# Nanobody variants against a Thermoproteaceae nucleotidyl transferase domain protein

The target is a polymerase nucleotidyl transferase domain-containing protein from Thermoproteaceae.

Target sequence: MYFRKTLLKMHSEIETWIKRLCEQGYTVVLFGSRARGEARIDSDWDVVVIGEEAPEPPPNDLAQVHYATPNEAEALVRDFNTIFIDAFYEGKLLCGNADLYSRLKKLAEATTRGLVKTKDGWMPASLPGK

Starting nanobody, numbered sequentially rather than by an antibody scheme: EVQLVESGGGVVQPGGSLRLSCAASGFTISPYYMYWYRQAAGIERELIASITSRGRASYVDSVKGRFTISRDNSENTMYLQMNSLRAEDTGLYYCAAILFGIGDPKGIEEYWGQGTLVTVSS

In silico complex, binder last:
């Protein structure tokens, strides 16, 4: 359990790191509880970072970073990697390549067609329910 | 009260031009990342352009070379210059603004406008 001052400093470090990635031309997508407005003070920063090279590592362990090249990100969405599907289904583009983001979002929507997200994962929408 | 208000939409012939404005009130746009989205009838809202707080712009391929996003922090306003308009550009155009690393707990602040209608028809 971190003290409040330590958590505020860790968050400030992550903000600075994300801004640096944006200036370097990475595509950064925020997803998870912070993107949904459901975060607590000790919740992670869930981010997808897309670029041709791996970014500098995050400054502390509150950041959960998922790196891919553009081609890898497309494959991960197409192959139903749940992290990347969640990122493009619910995530918010912070900065970067607008066209790539739009294409991957459309791909995620196509890949999840006929499915719904539940607390137990992605499930067929047409399954008989109780 | 925090608001984003789009203006500048209208009816235009193919090949024509429009300039959209997104005026902010209740906050200053300078630290915000800003976006234009559009929504055609029966289709989900789609991102078309973005601009960082420092002015780095990005576009989807379908508008690249025809649309220009810009911002004027002194006027607290973002713009979308739309040239060489096509029928498929018809839709409701929304602006959005995101600031991250704000609040307690730290997260994002996201604001949306109500939209301005652009109709491209012959």

All structures and binding outcomes here are computed predictions, not measurements.

1. The I98D variant is set against the starting design, and its predicted binding is far inferior. Binder Ile98, in CDR3, only grazes target strand residues Leu93 and Leu94, yet with aspartate there the complex cannot be modelled reliably. A plausible cause is the cost of burying a negative charge beside two leucines. The starting sequence remains the working design.

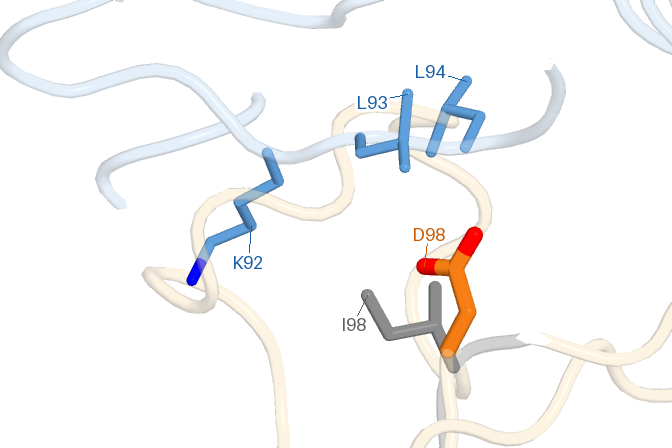
I98D laid onto the earlier design's pose, with the old side chain in gray, the new one in orange and target Lys92, Leu93 and Leu94 in blue. The close-ups each come from a single predicted structure, whose polar contacts are dashed; a bond that most other predictions lack is treated as absent in the text.

2. If F100Q is introduced, the prediction is a severe impairment of binding. Binder Phe100, in CDR3, rests against Glu15, Ile18 and Lys19 of a target helix and Leu94 of a target strand. The glutamine variant has no dependable binding position, which suggests that a flexible polar side chain cannot replace a nonpolar ring spanning the two. Phe100 stays.

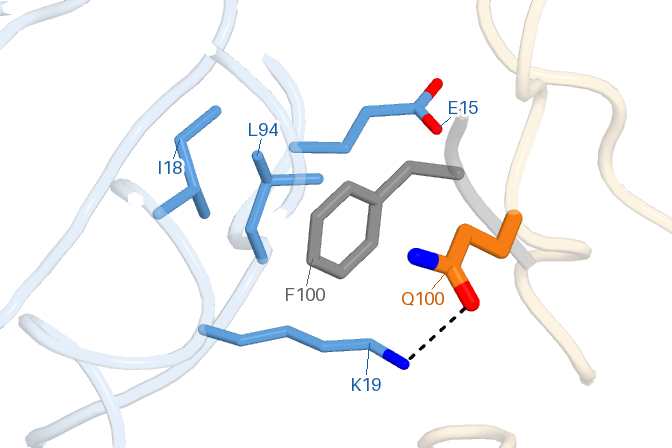
F100Q with target Glu15, Ile18, Lys19 and Leu94.

3. The computed outcome of Y33F+G103S is a gain in binding. In CDR1, binder Tyr33 lies against target Cys22 and Cys95, and phenylalanine keeps both contacts while adding Leu94. Position 103, in CDR3, makes no lasting target contact as glycine or serine. Elsewhere, binder Phe100 now reaches target Trp45, and binder Lys106 reaches target Ala39. Dropping the hydroxyl may suit the nonpolar patch around the cysteines, but this variant cannot separate the two mutations. Both enter the working design.

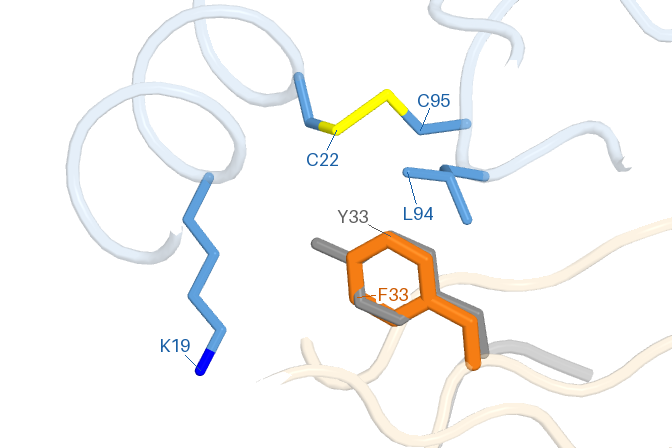
Y33F with target Lys19, Cys22, Leu94 and Cys95.

4. Predicted affinity after G107H is sharply reduced. Binder Gly107, in CDR3, lightly touches target Arg34 and Trp45, and the histidine variant cannot be placed on the target with confidence. Glycine lets a backbone approach another surface closely, so there may be no room here for a ring. The mutation is dropped.

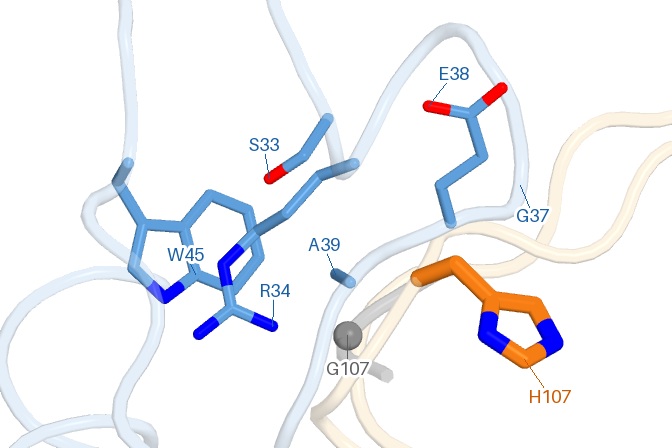
G107H laid onto the earlier design's pose, with target Ser33, Arg34, Gly37, Glu38, Ala39 and Trp45.

5. Compared with the working design, the G107Y variant is predicted to bind far more weakly. The glycine's slight contact with target Arg34 and Trp45 gives way to an uncertain complex. Tyrosine can in principle stack on arginine or tryptophan, but that takes space and a suitable angle, which this loop apparently does not offer. Gly107 is kept.

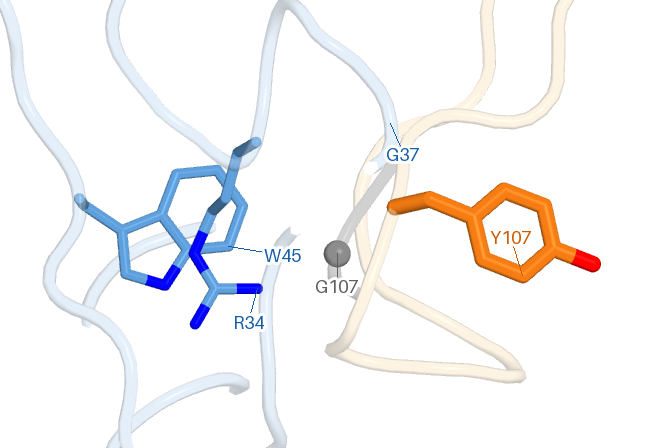
G107Y with target Arg34, Gly37 and Trp45.

6. With F100Y+E110W, binding is expected to be greatly impaired. In the working design, binder Phe100 contacts target Glu15, Ile18, Trp45 and Leu94, while binder Glu110, also in CDR3, lies along target Lys92 and forms a salt bridge with it. No reliable arrangement emerges for the variant. Tyrosine brings a hydroxyl into a largely nonpolar site, and tryptophan replaces the bridging charge with bulk. Either or both could be responsible, and neither is carried forward.

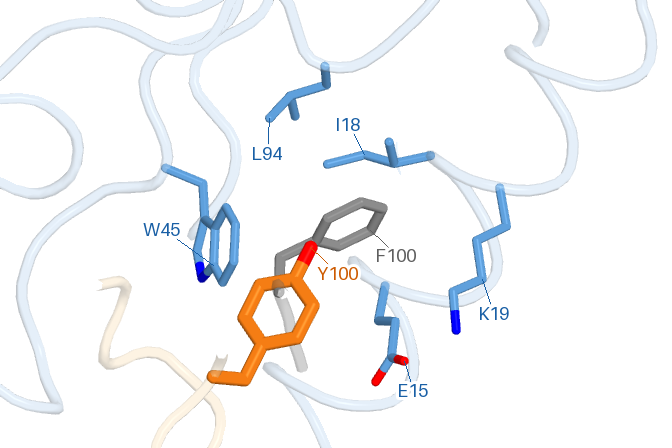
F100Y laid onto the earlier design's pose, with target Glu15, Ile18, Lys19, Trp45 and Leu94.

7. The outcome of G107Q is a large loss of predicted binding. Where the binder's glycine skims target Arg34 and Trp45, glutamine leaves no trustworthy model of the interface. Since glutamine is flexible and uncharged, the difficulty seems to extend beyond rigid rings. The working design is unchanged.

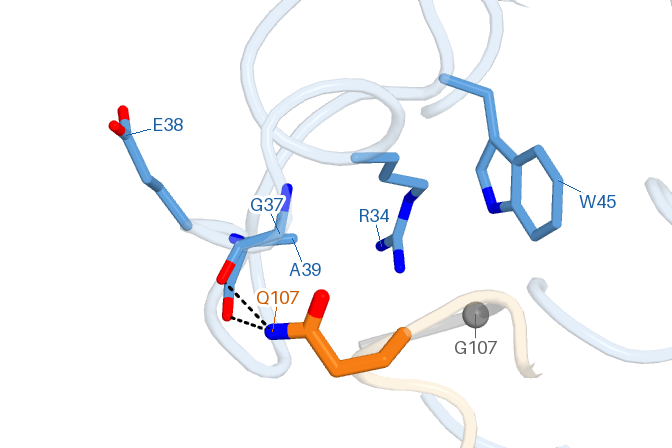
G107Q with target Arg34, Gly37, Glu38, Ala39 and Trp45.

8. Modelled affinity after G107K is much lower, and the variant has no well-defined position on the target. Lysine would put a positive charge where the glycine brushes target Arg34 and Trp45. Repulsion from the arginine may contribute, but neutral replacements also fare poorly, so size or loop shape is the likelier common cause. Gly107 stays.

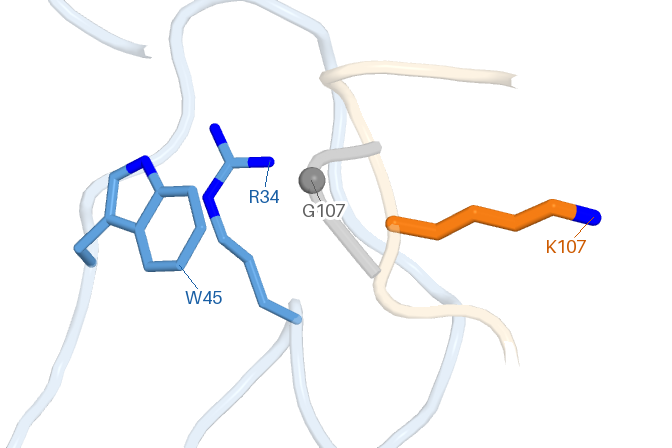
G107K with target Arg34 and Trp45.

9. The G107N variant is set against the working design, and its computed binding is far inferior. In place of the glycine's light touch on target Arg34 and Trp45, asparagine sits against target Gly37 and hydrogen bonds to the backbone of Glu38. Binder Pro105 gains contact with target Leu8, while binder Lys106 loses target Ala39. These contacts alone do not explain so large a drop. They may reflect CDR3 shifting to fit a side chain, at a cost the new hydrogen bond does not repay. The mutation is not kept.

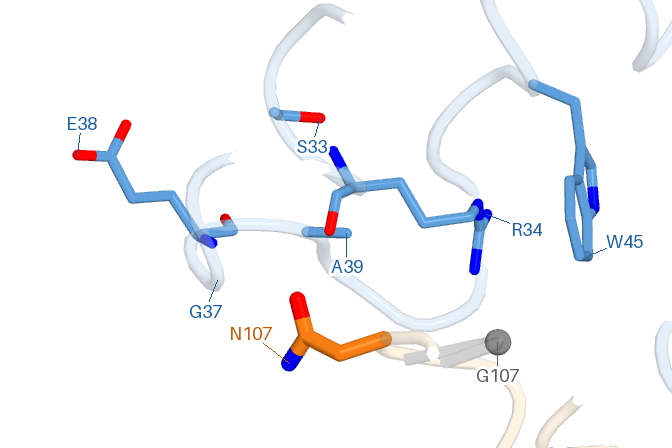
G107N with target Ser33, Arg34, Gly37, Glu38, Ala39 and Trp45.

10. If I102T is introduced, predicted binding improves greatly. Binder Ile102, in CDR3, has no persistent target contact, and threonine only just reaches Leu8 and His11 on a target helix. So little contact does not account for the size of the gain. A smaller, more polar residue may better suit a partly exposed position, or help the loop adopt its bound shape. Thr102 joins the working design.

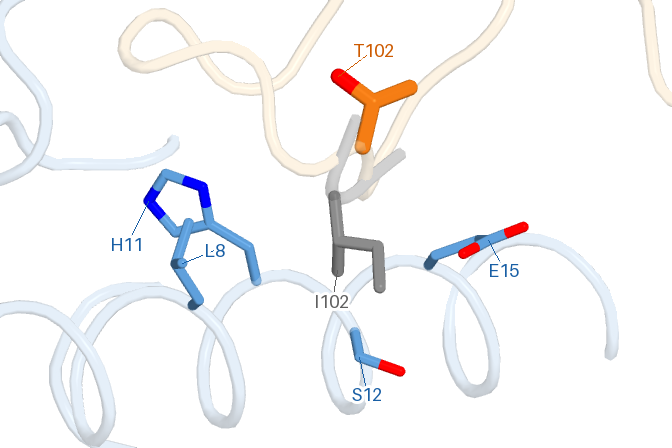
I102T with target Leu8, His11, Ser12 and Glu15.

11. The predicted outcome of F33Y+K106F is a large loss of binding. Binder Phe33 contacts target Lys19, Cys22, Leu94 and Cys95, and tyrosine keeps all but Lys19. Binder Lys106, in CDR3, hydrogen bonds through its backbone to target Arg34 and also bonds to the backbone of target Gly37. Phenylalanine trades both bonds for contact with target Ile41, and neighboring binder Pro105 gains target Leu8 and His11. The new nonpolar contacts apparently do not make up for what is lost, though this variant alone cannot apportion the cost. Both mutations are dropped.

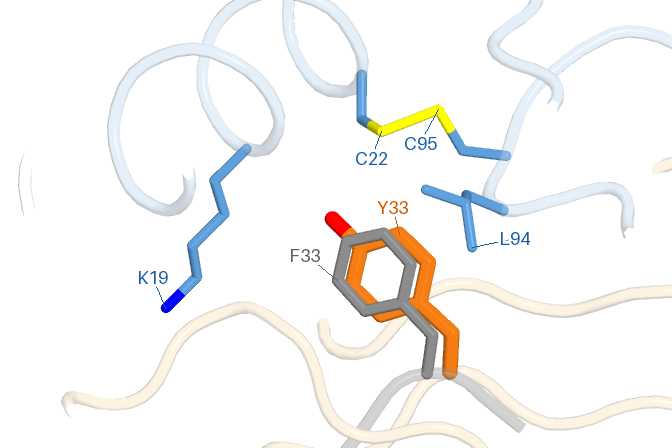
F33Y with target Lys19, Cys22, Leu94 and Cys95.

12. Computed affinity after I98G is greatly reduced. Binder Ile98 makes only marginal contact with target Lys92 and Leu94, and glycine makes none that lasts. The effects spread further: binder Phe33 loses target Leu94 and Cys95, and binder Tyr35 loses its hydrogen bond to the backbone of target Leu93. New hydrogen bonds, from the backbone of binder Pro31 to target Lys19 and from binder Thr52 to target Glu23, do not compensate. Together with I98D, this suggests that the isoleucine's nonpolar bulk supports the CDR1 rings against the target strand. Ile98 is retained.

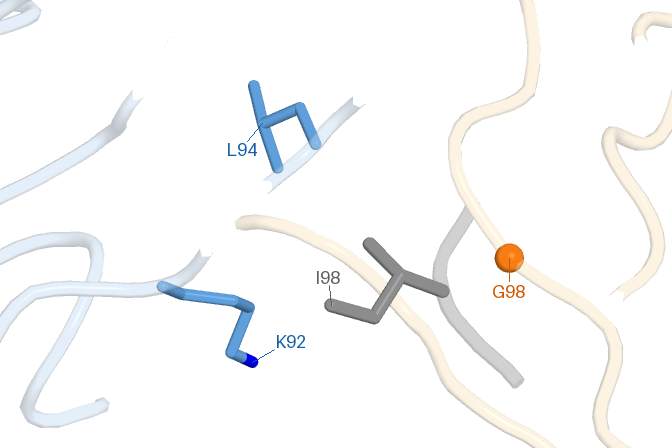
I98G with target Lys92 and Leu94.

13. Set against the working design, the variant with K106F alone has inferior predicted binding. The hydrogen bonds from binder Lys106 to target Arg34 and Gly37 again disappear, and this time the ring settles against target loop residues Ala39 and Arg40. The backbone of binder Thr102 gains a hydrogen bond to target Glu15. In both variants carrying K106F, the original polar contacts seem worth more than the ring's packing. The loss is smaller than with F33Y+K106F, which implies that F33Y adds a cost of its own there. The working design keeps Lys106.

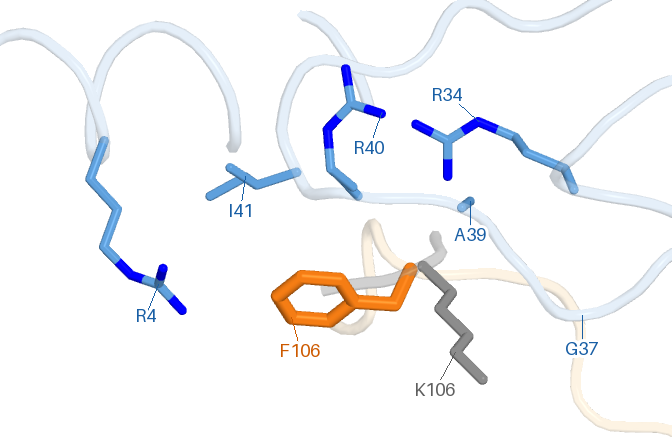
K106F with target Arg4, Arg34, Gly37, Ala39, Arg40 and Ile41.

14. If G107K is introduced now that Thr102 is present, the prediction is again a severe impairment. Binder Gly107 here lies just within reach of target His11, Arg34 and Trp45, and with lysine no convincing complex forms in the model. The change at position 102 does not appear to make room for it, and the glycine stays.

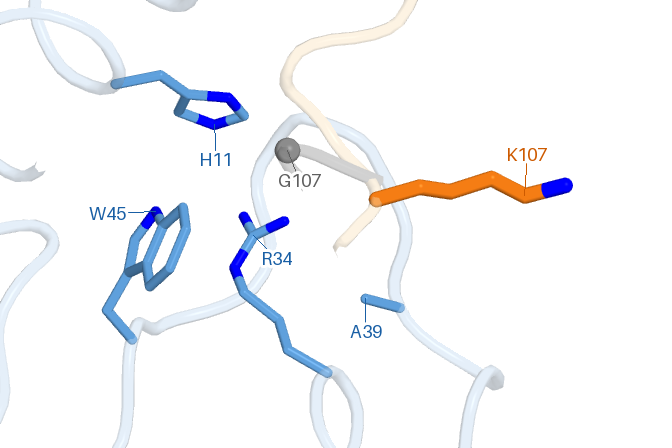
G107K laid onto the earlier design's pose, with target His11, Arg34, Ala39 and Trp45.

15. The outcome of S53D is a predicted gain in binding. Binder Ser53, in CDR2, has no consistent partner on the target, whereas aspartate forms a salt bridge with target helix residue Lys19. Binder Tyr35 also gains packing against target Leu93. The new carboxylate lies near target Glu23, a like charge, but attraction to the lysine seems to outweigh that repulsion. Asp53 is carried into the working design.

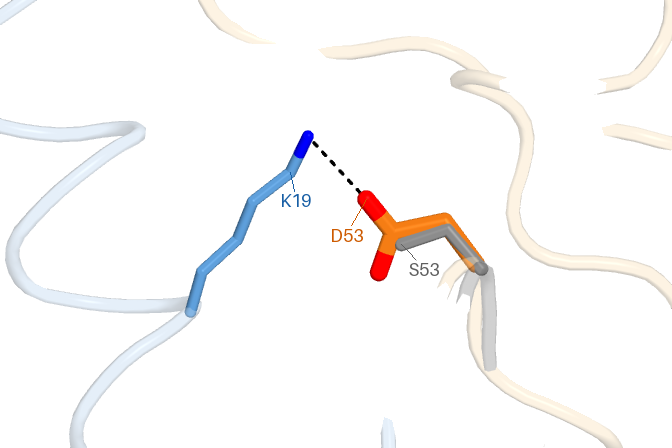
S53D with target Lys19.

16. Expected affinity after S58N is reduced. Binder Ser58, in CDR2, hydrogen bonds to the backbone of target Gly96 and Ala98, while asparagine merely rests against Gly96. Binder Tyr35 loses both its hydrogen bond and its packing with target Leu93, and binder Leu47 loses target Tyr101, although binder Thr52 gains a hydrogen bond to target Glu23. The short hydroxyl probably fits the gap to the target backbone, where a longer amide pushes nearby contacts apart. Ser58 is kept.

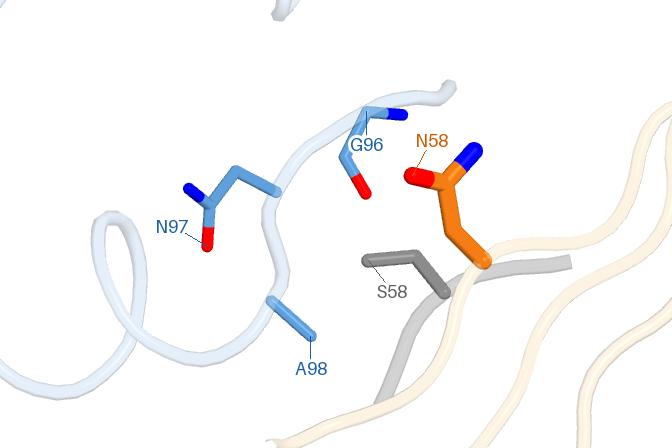
S58N with target Gly96, Asn97 and Ala98.

17. The T52K+G107L variant is compared with the working design, and its modelled binding is far inferior. Binder Thr52, in CDR2, grazes target Glu23 and Cys95, as binder Gly107 does target His11, Arg34 and Trp45. The variant's placement is too uncertain to show whether lysine could pair with target Glu23. Leucine may meet the same difficulty as the other replacements for Gly107, but neither mutation is tested alone. Neither is adopted.

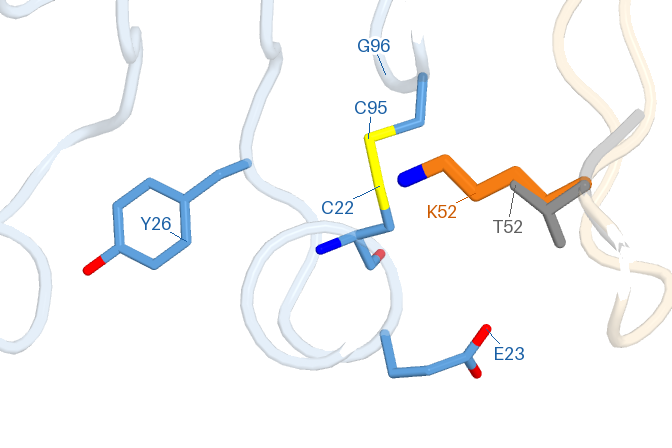
T52K laid onto the earlier design's pose, with target Cys22, Glu23, Tyr26, Cys95 and Gly96.

The best design in the series is variant 15, which carries Y33F+S53D+I102T+G103S and is predicted to bind far better than the start.

Final sequence: EVQLVESGGGVVQPGGSLRLSCAASGFTISPYFMYWYRQAAGIERELIASITDRGRASYVDSVKGRFTISRDNSENTMYLQMNSLRAEDTGLYYCAAILFGTSDPKGIEEYWGQGTLVTVSS

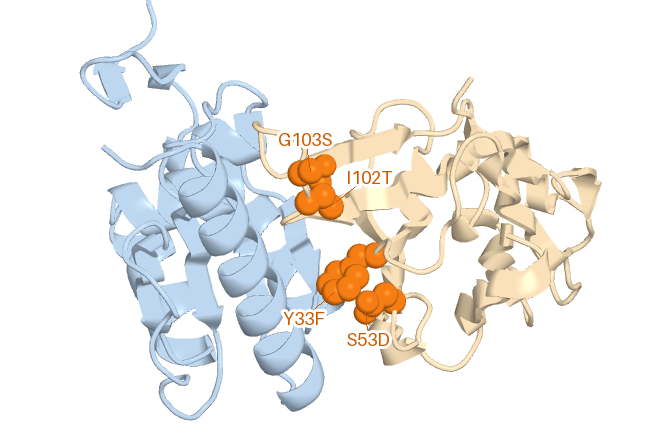
The whole final complex, with the target in pale blue, the binder in pale orange and the side chains that differ from the start as orange spheres.

The predictions favor a binder that covers the target strand from Lys92 to Cys95 and the neighboring helix from Glu15 to Glu23 with nonpolar rings. Phenylalanine is preferred at binder positions 33 and 100, and binder Tyr35 hydrogen bonds to the strand's backbone. Position 98 appears to need nonpolar bulk such as isoleucine, despite making little direct contact.

Around this center, the predictions favor closely fitted polar residues on the binder: Asp53 opposite target Lys19, a short Ser58 against the backbone of target Gly96 and Ala98, and Lys106 beside target Arg34. Threonine is strongly preferred to isoleucine at binder position 102, for reasons the contacts leave unclear. The final model also has salt bridges from binder Glu110 to target Lys92 and from binder framework residue Glu46 to target Lys106, but no variant isolates their value, or that of binder Ser103.

The changes to avoid, by these predictions, are a negative charge or a cavity at binder position 98, glutamine at 100, a longer amide at 58 and phenylalanine at 106. Most consistently, they favor keeping glycine at 107, beside target Arg34 and Trp45. Every variant that replaces it, whether with an aromatic, polar, charged or aliphatic side chain, is predicted to bind far more weakly.